# Reading a Helical Minibinder Against a Tyrosine-Rich Strand Surface

The target was a DUF4367 domain-containing protein from Sphingobacterium, and the binder was an 86-residue helical minibinder. Every structure and every verdict below came from computation, not from a measurement at the bench. Whether any of these designs really binds is unknown.

Target sequence: MSVLKIIVNKKEVLIPYKFERKYGLVNYIINGKNGAVYYFRKYDEGDFHLAYGTMKEELAGAIIESIKEIHK

Starting binder sequence: GEAARREYRRVKRYIWRKLGDLELRARYGKSFRRLSREVRRFEREVERLKRRLGRKYRNAKALKRFLRYALKKIRELRRAVEAEEQ

Folding the sequences together gives this model.
């Protein structure tokens, strides 16, 4: 199981994710509560963004920064 | 040359982003009738683009190959969405 590490209020939080490449897109997929699904996506040379799902900007930013650390 | 490569990057970004968004709506969405219309419209758009750019950039082999492949994937999505619509 793959996990992202983020810092929330000076504490480490581990978030399970799935990785997928499709159509020249890179996806980091996170399942949340109540069946929620979040896709953090980028095209090739572009930046990651929240492509599917709704999340507070601060949390999404922290997740994106963690993704950038592990994504080659 | 340079104009063709710049157009290729622009077109590839647009098509892959649009196709990815439509595919997510097919996977997690609820309105397949509207989605089907949008996918068919996108297919026609890319068909027109392929003809126009094929005439404009006759020697852009990578661009032509990409557009052929992209249309294949768009048509696969269309068929999948149409099956869900029934």
């Amino acid at each position: 199981m793959s996990v992202l590490k983020i810092i929330v209020n000076k504490k480490e939080v581990l978030i399970p994710y799935k990785f997928e490449r499709k159509y020249g897109l890179v996806n980091y997929i996170i399942n949340g509560k109540n069946g929620a699904v979040y896709y953090f996506r980028k095209y090739d040379e572009g930046d990651f963004h929240l492509a599917y799902g709704t999340m507070k900007e601060e949390l999404a930013g922290a997740i994106i920064e963690s993704i950038k650390e592990i994504h080659k | 040359g340079e104009a063709a490569r710049r157009e290729y990057r622009r077109v590839k970004r647009y098509i892959w982003r649009k196709l990815g968004d439509l595919e997510l709506r097919a996977r997690y969405g609820k309105s397949f009738r509207r989605l089907s219309r949008e996918v068919r419209r996108f297919e026609r758009e890319v068909e027109r683009l392929k003809r126009r750019l094929g005439r404009k950039y006759r020697n852009a082999k990578a661009l032509k190959r990409f557009l052929r492949y992209a249309l294949k994937k768009i048509r696969e999505l269309r068929r999948a969405v149409e099956a869900e619509e029934q």

The starting design laid its helix 1 across the target's strands, with a smaller contribution from helix 3. On the target, the strands offered Glu20, Lys22, Leu25, Val37, Tyr39, Arg41 and Tyr52, and nearby loops offered Tyr23 and Tyr43. The surface was therefore rich in aromatic rings and dotted with charge.

The binder's Trp16 packed against target Tyr23 and Tyr43 and hydrogen-bonded to the backbone of Tyr23. Binder Asp21 and Glu23 formed salt bridges with target Arg41 and Lys22, and binder Arg27 formed one with target Glu20. Binder Leu24 and Tyr28 covered the strand residues around Tyr39. From helix 3, binder Lys73 lay against target Tyr23.

Each candidate below changed the running best, and was compared with it. Try to guess each outcome before reading on.

## Leu24Phe with Lys73Ala

This candidate changed two helices at once. Leu24, on helix 1, packed against target Tyr39 and Arg41; Lys73, on helix 3, rested on target Tyr23. One would expect the double variant, compared with the running best, to bind the target much more weakly, so the starting design stayed in place. The model gave no trustworthy pose from which to read new contacts. One inference is that alanine was too short to replace lysine's reach to Tyr23, but the pair cannot be separated.

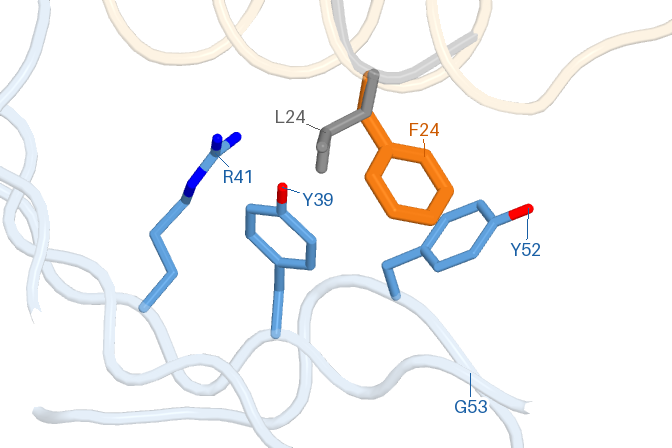
Leu24Phe laid onto the earlier design's pose, with the old side chain gray, the new one orange, and target Tyr39, Arg41, Tyr52 and Gly53 blue. Each close-up shows one of several predicted models, with close polar atoms joined by dashes; the discussion ignores those that don't recur across predictions.

## Arg13Met with Leu24Gln

Both changes fell on helix 1. Arg13 packed against target Tyr43, and Leu24 again covered target Tyr39 and Arg41. Checked in silico, the pair looked like a binder downgrade, and the running best was kept. The new contacts could not be placed reliably. Glutamine is polar where leucine is greasy, which may have suited the packing against Tyr39 poorly, though Arg13Met could equally have contributed.

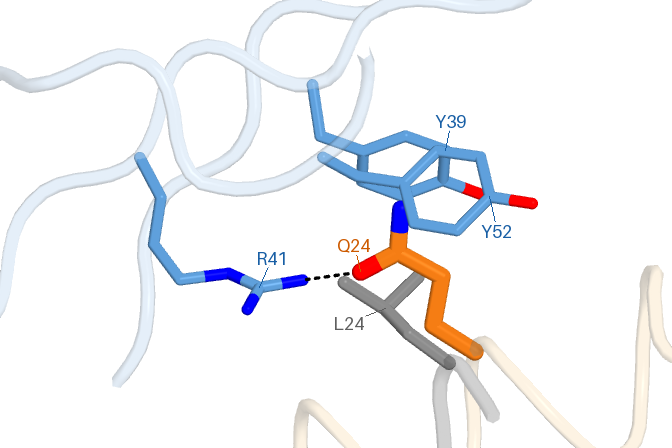
Leu24Gln beside target Tyr39, Arg41 and Tyr52.

## Lys12Phe with Asp21Leu

Lys12 sat near the start of the helix 1 contact surface and made only marginal contact with target Tyr43. Asp21 formed a salt bridge with target Arg41. The annotation for this candidate was that the two changes together made it bind the target much worse, as predicted, and neither was carried forward. No dependable pose emerged. Leucine carries no charge, so it could not have kept the salt bridge with Arg41; that is a plausible part of the loss, not an isolated cause.

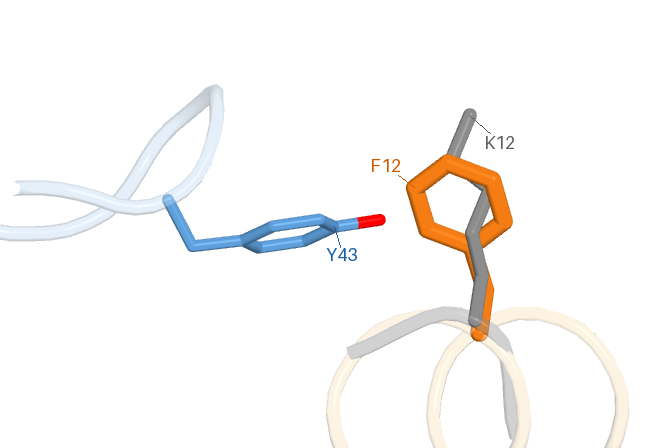
Lys12Phe laid onto the earlier design's pose, near target Tyr43.

## Gly20Ser

Here a single change was tested. Gly20, in the middle of helix 1, used its backbone to hydrogen-bond with target Arg41. The variant looked like a worse binder than the running best in the prediction, so glycine stayed. The serine's contacts could not be read with confidence, and the old contact alone does not explain the result, since serine also has a backbone.

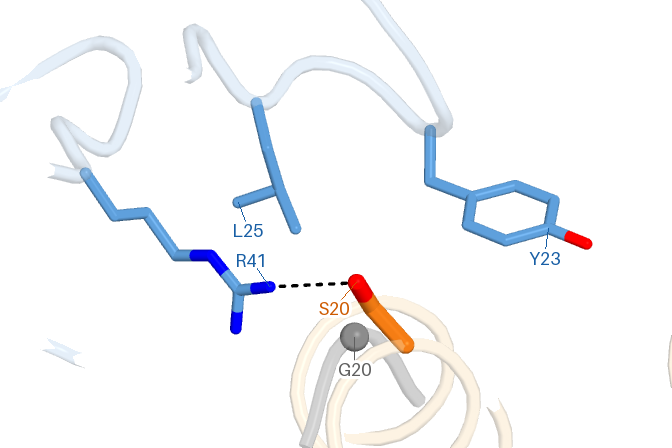
Gly20Ser beside target Tyr23, Leu25 and Arg41.

## Lys12Tyr

Position 12 came up again, this time alone. The lysine still made little more than glancing contact with target Tyr43. Taken alone, the Lys12Tyr variant may well bind the target less tightly than the running best, according to the model, and lysine was retained. An aromatic residue near Tyr43 might seem an attractive idea, but no reliable new contact was seen, and the lysine's slight contact does not account for the drop.

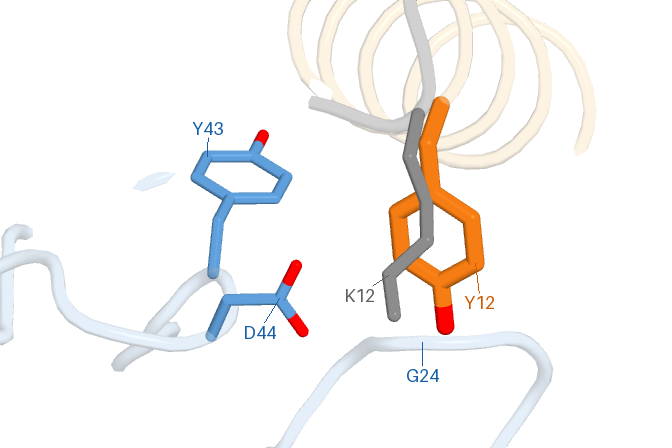
Lys12Tyr near target Gly24, Tyr43 and Asp44.

## Trp16Tyr with Glu23Asp

Trp16 packed on target Tyr23 and Tyr43 and hydrogen-bonded to the Tyr23 backbone. Glu23, two turns further along helix 1, packed on target Lys22 and formed a salt bridge with it. One would expect the double variant, compared with the running best, to bind the target more tightly, and it became the new running best.

In the modelled pose, Tyr16 lost the hydrogen bond but packed on Tyr23, Gly24 and Tyr43. Asp23 kept the salt bridge with Lys22 and added contact with Tyr23. A plausible reading is that both replacements preserved the essential character, aromatic at 16 and acidic at 23. Which one helped more is unknown.

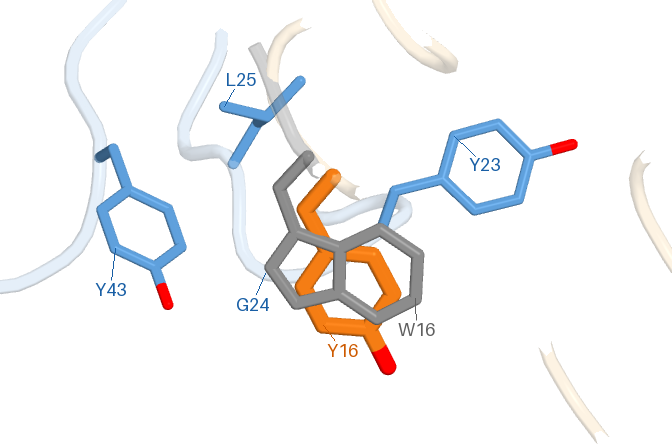
Trp16Tyr beside target Tyr23, Gly24, Leu25 and Tyr43.

## Ile15Val with Gly20Ser

Gly20Ser returned on the new background, paired with Ile15Val. Ile15 had no steady contact with the target, while Gly20 still made its backbone hydrogen bond to target Arg41. Checked in silico, the pair looked like a binder upgrade, and both changes were carried forward.

Ser20 kept the backbone bond and gained a further hydrogen bond to Arg41. The pose also shifted: binder Lys12 now packed on target Asp44 and formed salt bridges with Asp44 and Glu45, while Arg13 lost Tyr43 and Tyr16 lost Tyr23 and Gly24. The added polar and charged contacts may explain the gain. Serine alone had looked worse on the earlier background, so its value seems to depend on its surroundings.

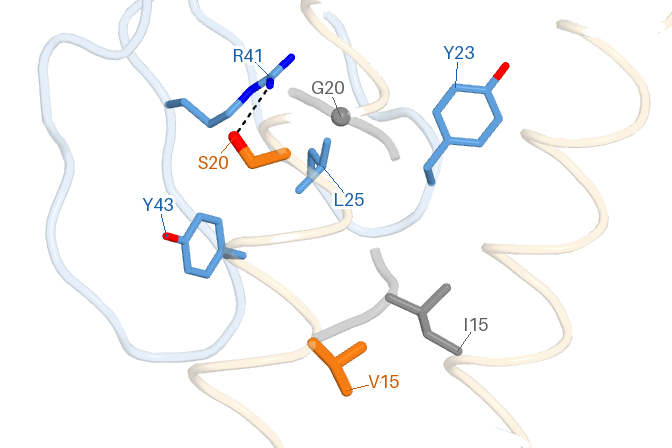
Gly20Ser and Ile15Val, with target Tyr23, Leu25, Arg41 and Tyr43.

## Tyr28Phe

Tyr28, towards the far end of the helix 1 contact surface, packed on target Tyr39 and Tyr52 and hydrogen-bonded to Tyr39. Phenylalanine is the same ring without the hydroxyl. The annotation for the binder was that this change made it bind the target better, again as a prediction, and Phe28 entered the running best. The new ring kept its packing on Tyr39 and Tyr52 and gave up the hydrogen bond. Because the change was made alone, the predicted gain belongs to it; the likely inference is that a purely nonpolar ring suited this aromatic patch.

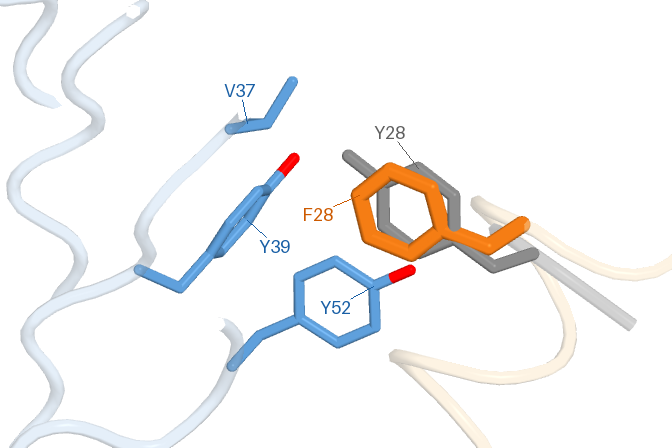
Tyr28Phe against target Val37, Tyr39 and Tyr52.

## Lys12Val with Ala80Met

By now Lys12 packed on target Asp44 and formed a salt bridge with it. Ala80, on helix 3, had only fleeting contact with target Tyr23. The variant looked like a worse binder than the running best in the model, and was set aside.

Val12 turned to Tyr43, Met80 did pack on Tyr23, and binder Tyr69 gained a hydrogen bond to Asp44. Against that, Tyr16 lost Asp44, and both Leu19 and Asp23 lost Tyr23. Valine has no charge to pair with Asp44, which probably mattered, though Met80 may have shared in the disturbance.

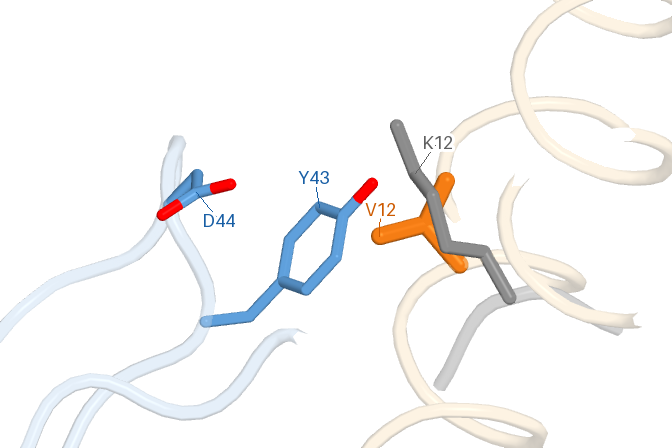
Lys12Val near target Tyr43 and Asp44.

## Lys12Phe with Glu76Arg

Lys12 again started from its salt bridge with target Asp44, and Glu76, on helix 3, packed on target Tyr23. Taken together, these changes may well make the candidate bind the target far less tightly than the running best, by the model's estimate, so neither was kept. Phe12 packed on Tyr43 instead, Arg76 still packed on Tyr23, and Tyr16 exchanged Asp44 for Leu25. The missing charge pair with Asp44 is the clearest visible loss, but the role of Arg76 remains open.

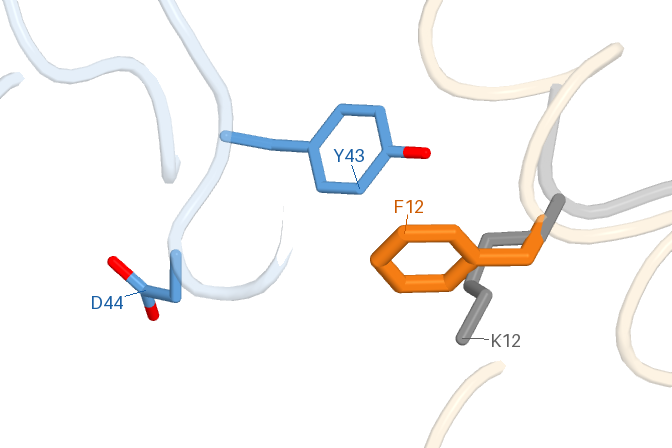
Lys12Phe near target Tyr43 and Asp44.

## Asp23Phe with Phe28Lys

Since the pose shift, Asp23 had packed on target Tyr23 and Leu25 and formed a salt bridge with target Arg41. Phe28 packed on target Tyr39 and Tyr52. One would expect this double variant, compared with the running best, to bind the target much more weakly, and the running best stood. The pose was too uncertain to describe. The swap removed the negative charge facing Arg41 and put a positive charge in an aromatic patch, and either could plausibly have hurt.

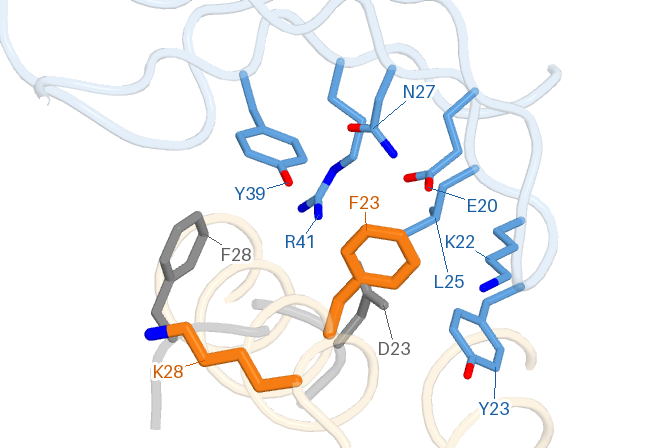
Asp23Phe and Phe28Lys, with target Glu20, Lys22, Tyr23, Leu25, Asn27, Tyr39 and Arg41.

## Arg17Gln with Glu76Phe

Arg17, on helix 1, just grazed target Tyr43, while Glu76 packed on target Tyr23 from helix 3. Checked in silico, the pair looked like a severe binder downgrade, and both original residues stayed. No new contacts could be assigned. The old ones do not explain so large a predicted loss: Arg17 did little directly, and a phenylalanine near Tyr23 is not obviously unfavorable.

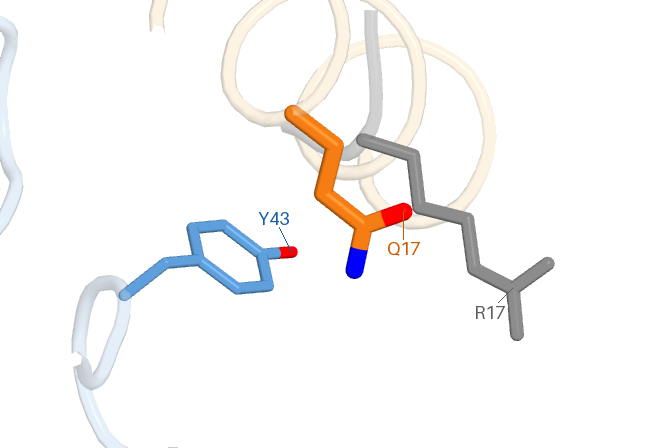
Arg17Gln near target Tyr43.

## Tyr16Asp with Phe28Tyr

Tyr16 now packed on target Tyr43 and Asp44, and Phe28 on target Tyr39 and Tyr52. The second change simply restored the earlier tyrosine. The annotation was that the pair made the binder bind the target much worse, as predicted, and the running best was unchanged. The interface could not be modelled with confidence. Aspartate removed an aromatic ring and placed a negative charge near acidic Asp44, a likely source of trouble; the return of Tyr28 may have added to it.

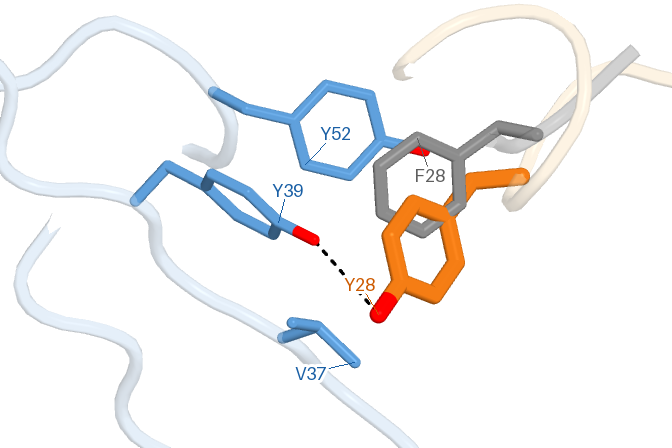
Phe28Tyr against target Val37, Tyr39 and Tyr52.

## Asp23Gln with Leu77Val

Asp23 still held its salt bridge with target Arg41 and its packing on Tyr23 and Leu25. Leu77, on helix 3, packed on target Tyr23. The variant looked like a far worse binder than the running best in the prediction, and was dropped. Its pose was unreliable. Glutamine is neutral and cannot form the salt bridge with Arg41, which fits the result, but the shorter valine was never tested separately.

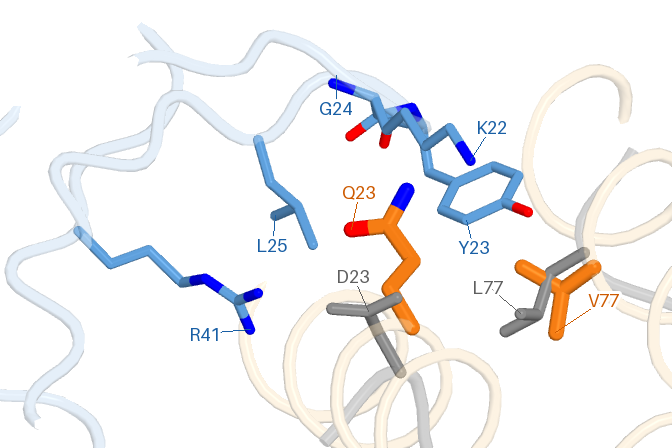
Asp23Gln and Leu77Val laid onto the earlier design's pose, with target Lys22, Tyr23, Gly24, Leu25 and Arg41.

## Asp21Glu with Lys73Gln

After the pose shift, Asp21 no longer had a steady contact with the target, and glutamate kept its charge. Lys73 packed on target Tyr23 from helix 3. Taken together, these changes may well make the candidate bind the target more tightly than the running best, by prediction, and both were carried forward. Gln73 still packed on Tyr23, Glu21 remained without a steady contact, and Tyr16 regained Gly24. That small addition may have helped, but the contacts do not show which change was responsible.

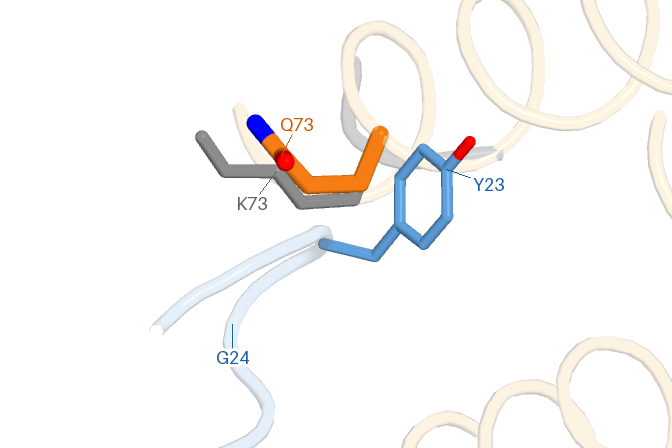
Lys73Gln beside target Tyr23 and Gly24.

## Leu19Lys with Leu24Met

Leu19 packed on target Tyr23, and Leu24 now packed on target Arg41 and Ala51. One would expect the double variant, compared with the running best, to bind the target much more weakly, so both leucines stayed. No dependable contacts were available for the new residues. Replacing a nonpolar side chain with a charged one at position 19 may have weakened the packing on Tyr23, but Met24 was changed at the same time.

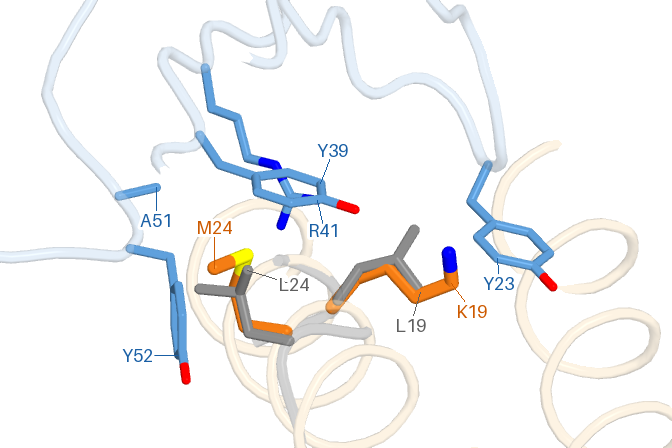
Leu24Met and Leu19Lys laid onto the earlier design's pose, with target Tyr23, Tyr39, Arg41, Ala51 and Tyr52.

## Asp23Glu with Leu24Met

Asp23 held target Arg41, Tyr23 and Leu25, and Leu24 covered Arg41 and Ala51. Checked in silico, this pair looked like a binder downgrade, and the running best was kept. Glu23 reproduced all of aspartate's contacts. Met24 kept Ala51, gained Tyr39 and Tyr52, and lost Arg41. The contact list therefore offers no clear reason for the predicted loss.

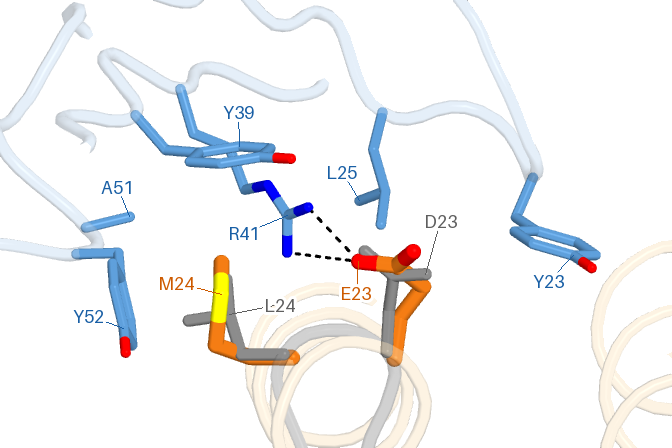
Asp23Glu and Leu24Met, with target Tyr23, Leu25, Tyr39, Arg41, Ala51 and Tyr52.

## The Overall Best

The overall best was the candidate that added Asp21Glu and Lys73Gln. Relative to the start, it also carried Ile15Val, Trp16Tyr, Gly20Ser, Glu23Asp and Tyr28Phe, and it was predicted to bind far better than the starting design.

Best binder sequence: GEAARREYRRVKRYVYRKLSELDLRARFGKSFRRLSREVRRFEREVERLKRRLGRKYRNAKALKRFLRYALKQIRELRRAVEAEEQ

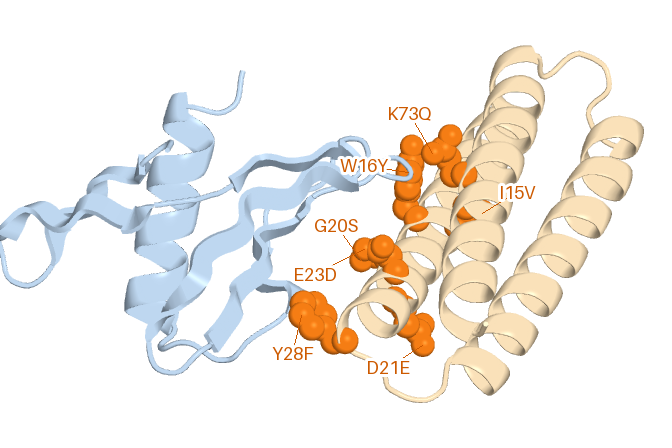
The whole final complex, with the target pale blue, the binder pale orange, and the side chains that differ from the start as orange spheres.

## What This Target Wants from a Binder

The predictions favored a helix 1 that matched the target's alternation of rings and charges. At position 12 they favored lysine, which came to pair with target Asp44; phenylalanine, tyrosine and valine all fared worse, though only tyrosine was tested alone. At 16 they favored an aromatic residue facing Tyr43, and a negative charge there looked risky. At 20, serine gave an extra hydrogen bond to Arg41, but only in a suitable background.

At 23 they favored aspartate, whose charge met Arg41; neutral replacements came with large predicted losses, and even glutamate, in a pair, brought no gain. At 24, leucine outlasted phenylalanine, glutamine and methionine, always in paired tests. At 28, phenylalanine suited target Tyr39 and Tyr52 better than tyrosine did when tested alone, and lysine appeared in a failed pair.

Around target Tyr23, the predictions favored leucine at 19 and 77, glutamine at 73 and glutamate at 76, with the caution that none of these was isolated. The broad advice is to keep nonpolar side chains on the ring-lined strands, keep opposite charges facing Asp44 and Arg41, and retest a small change when the pose around it has moved.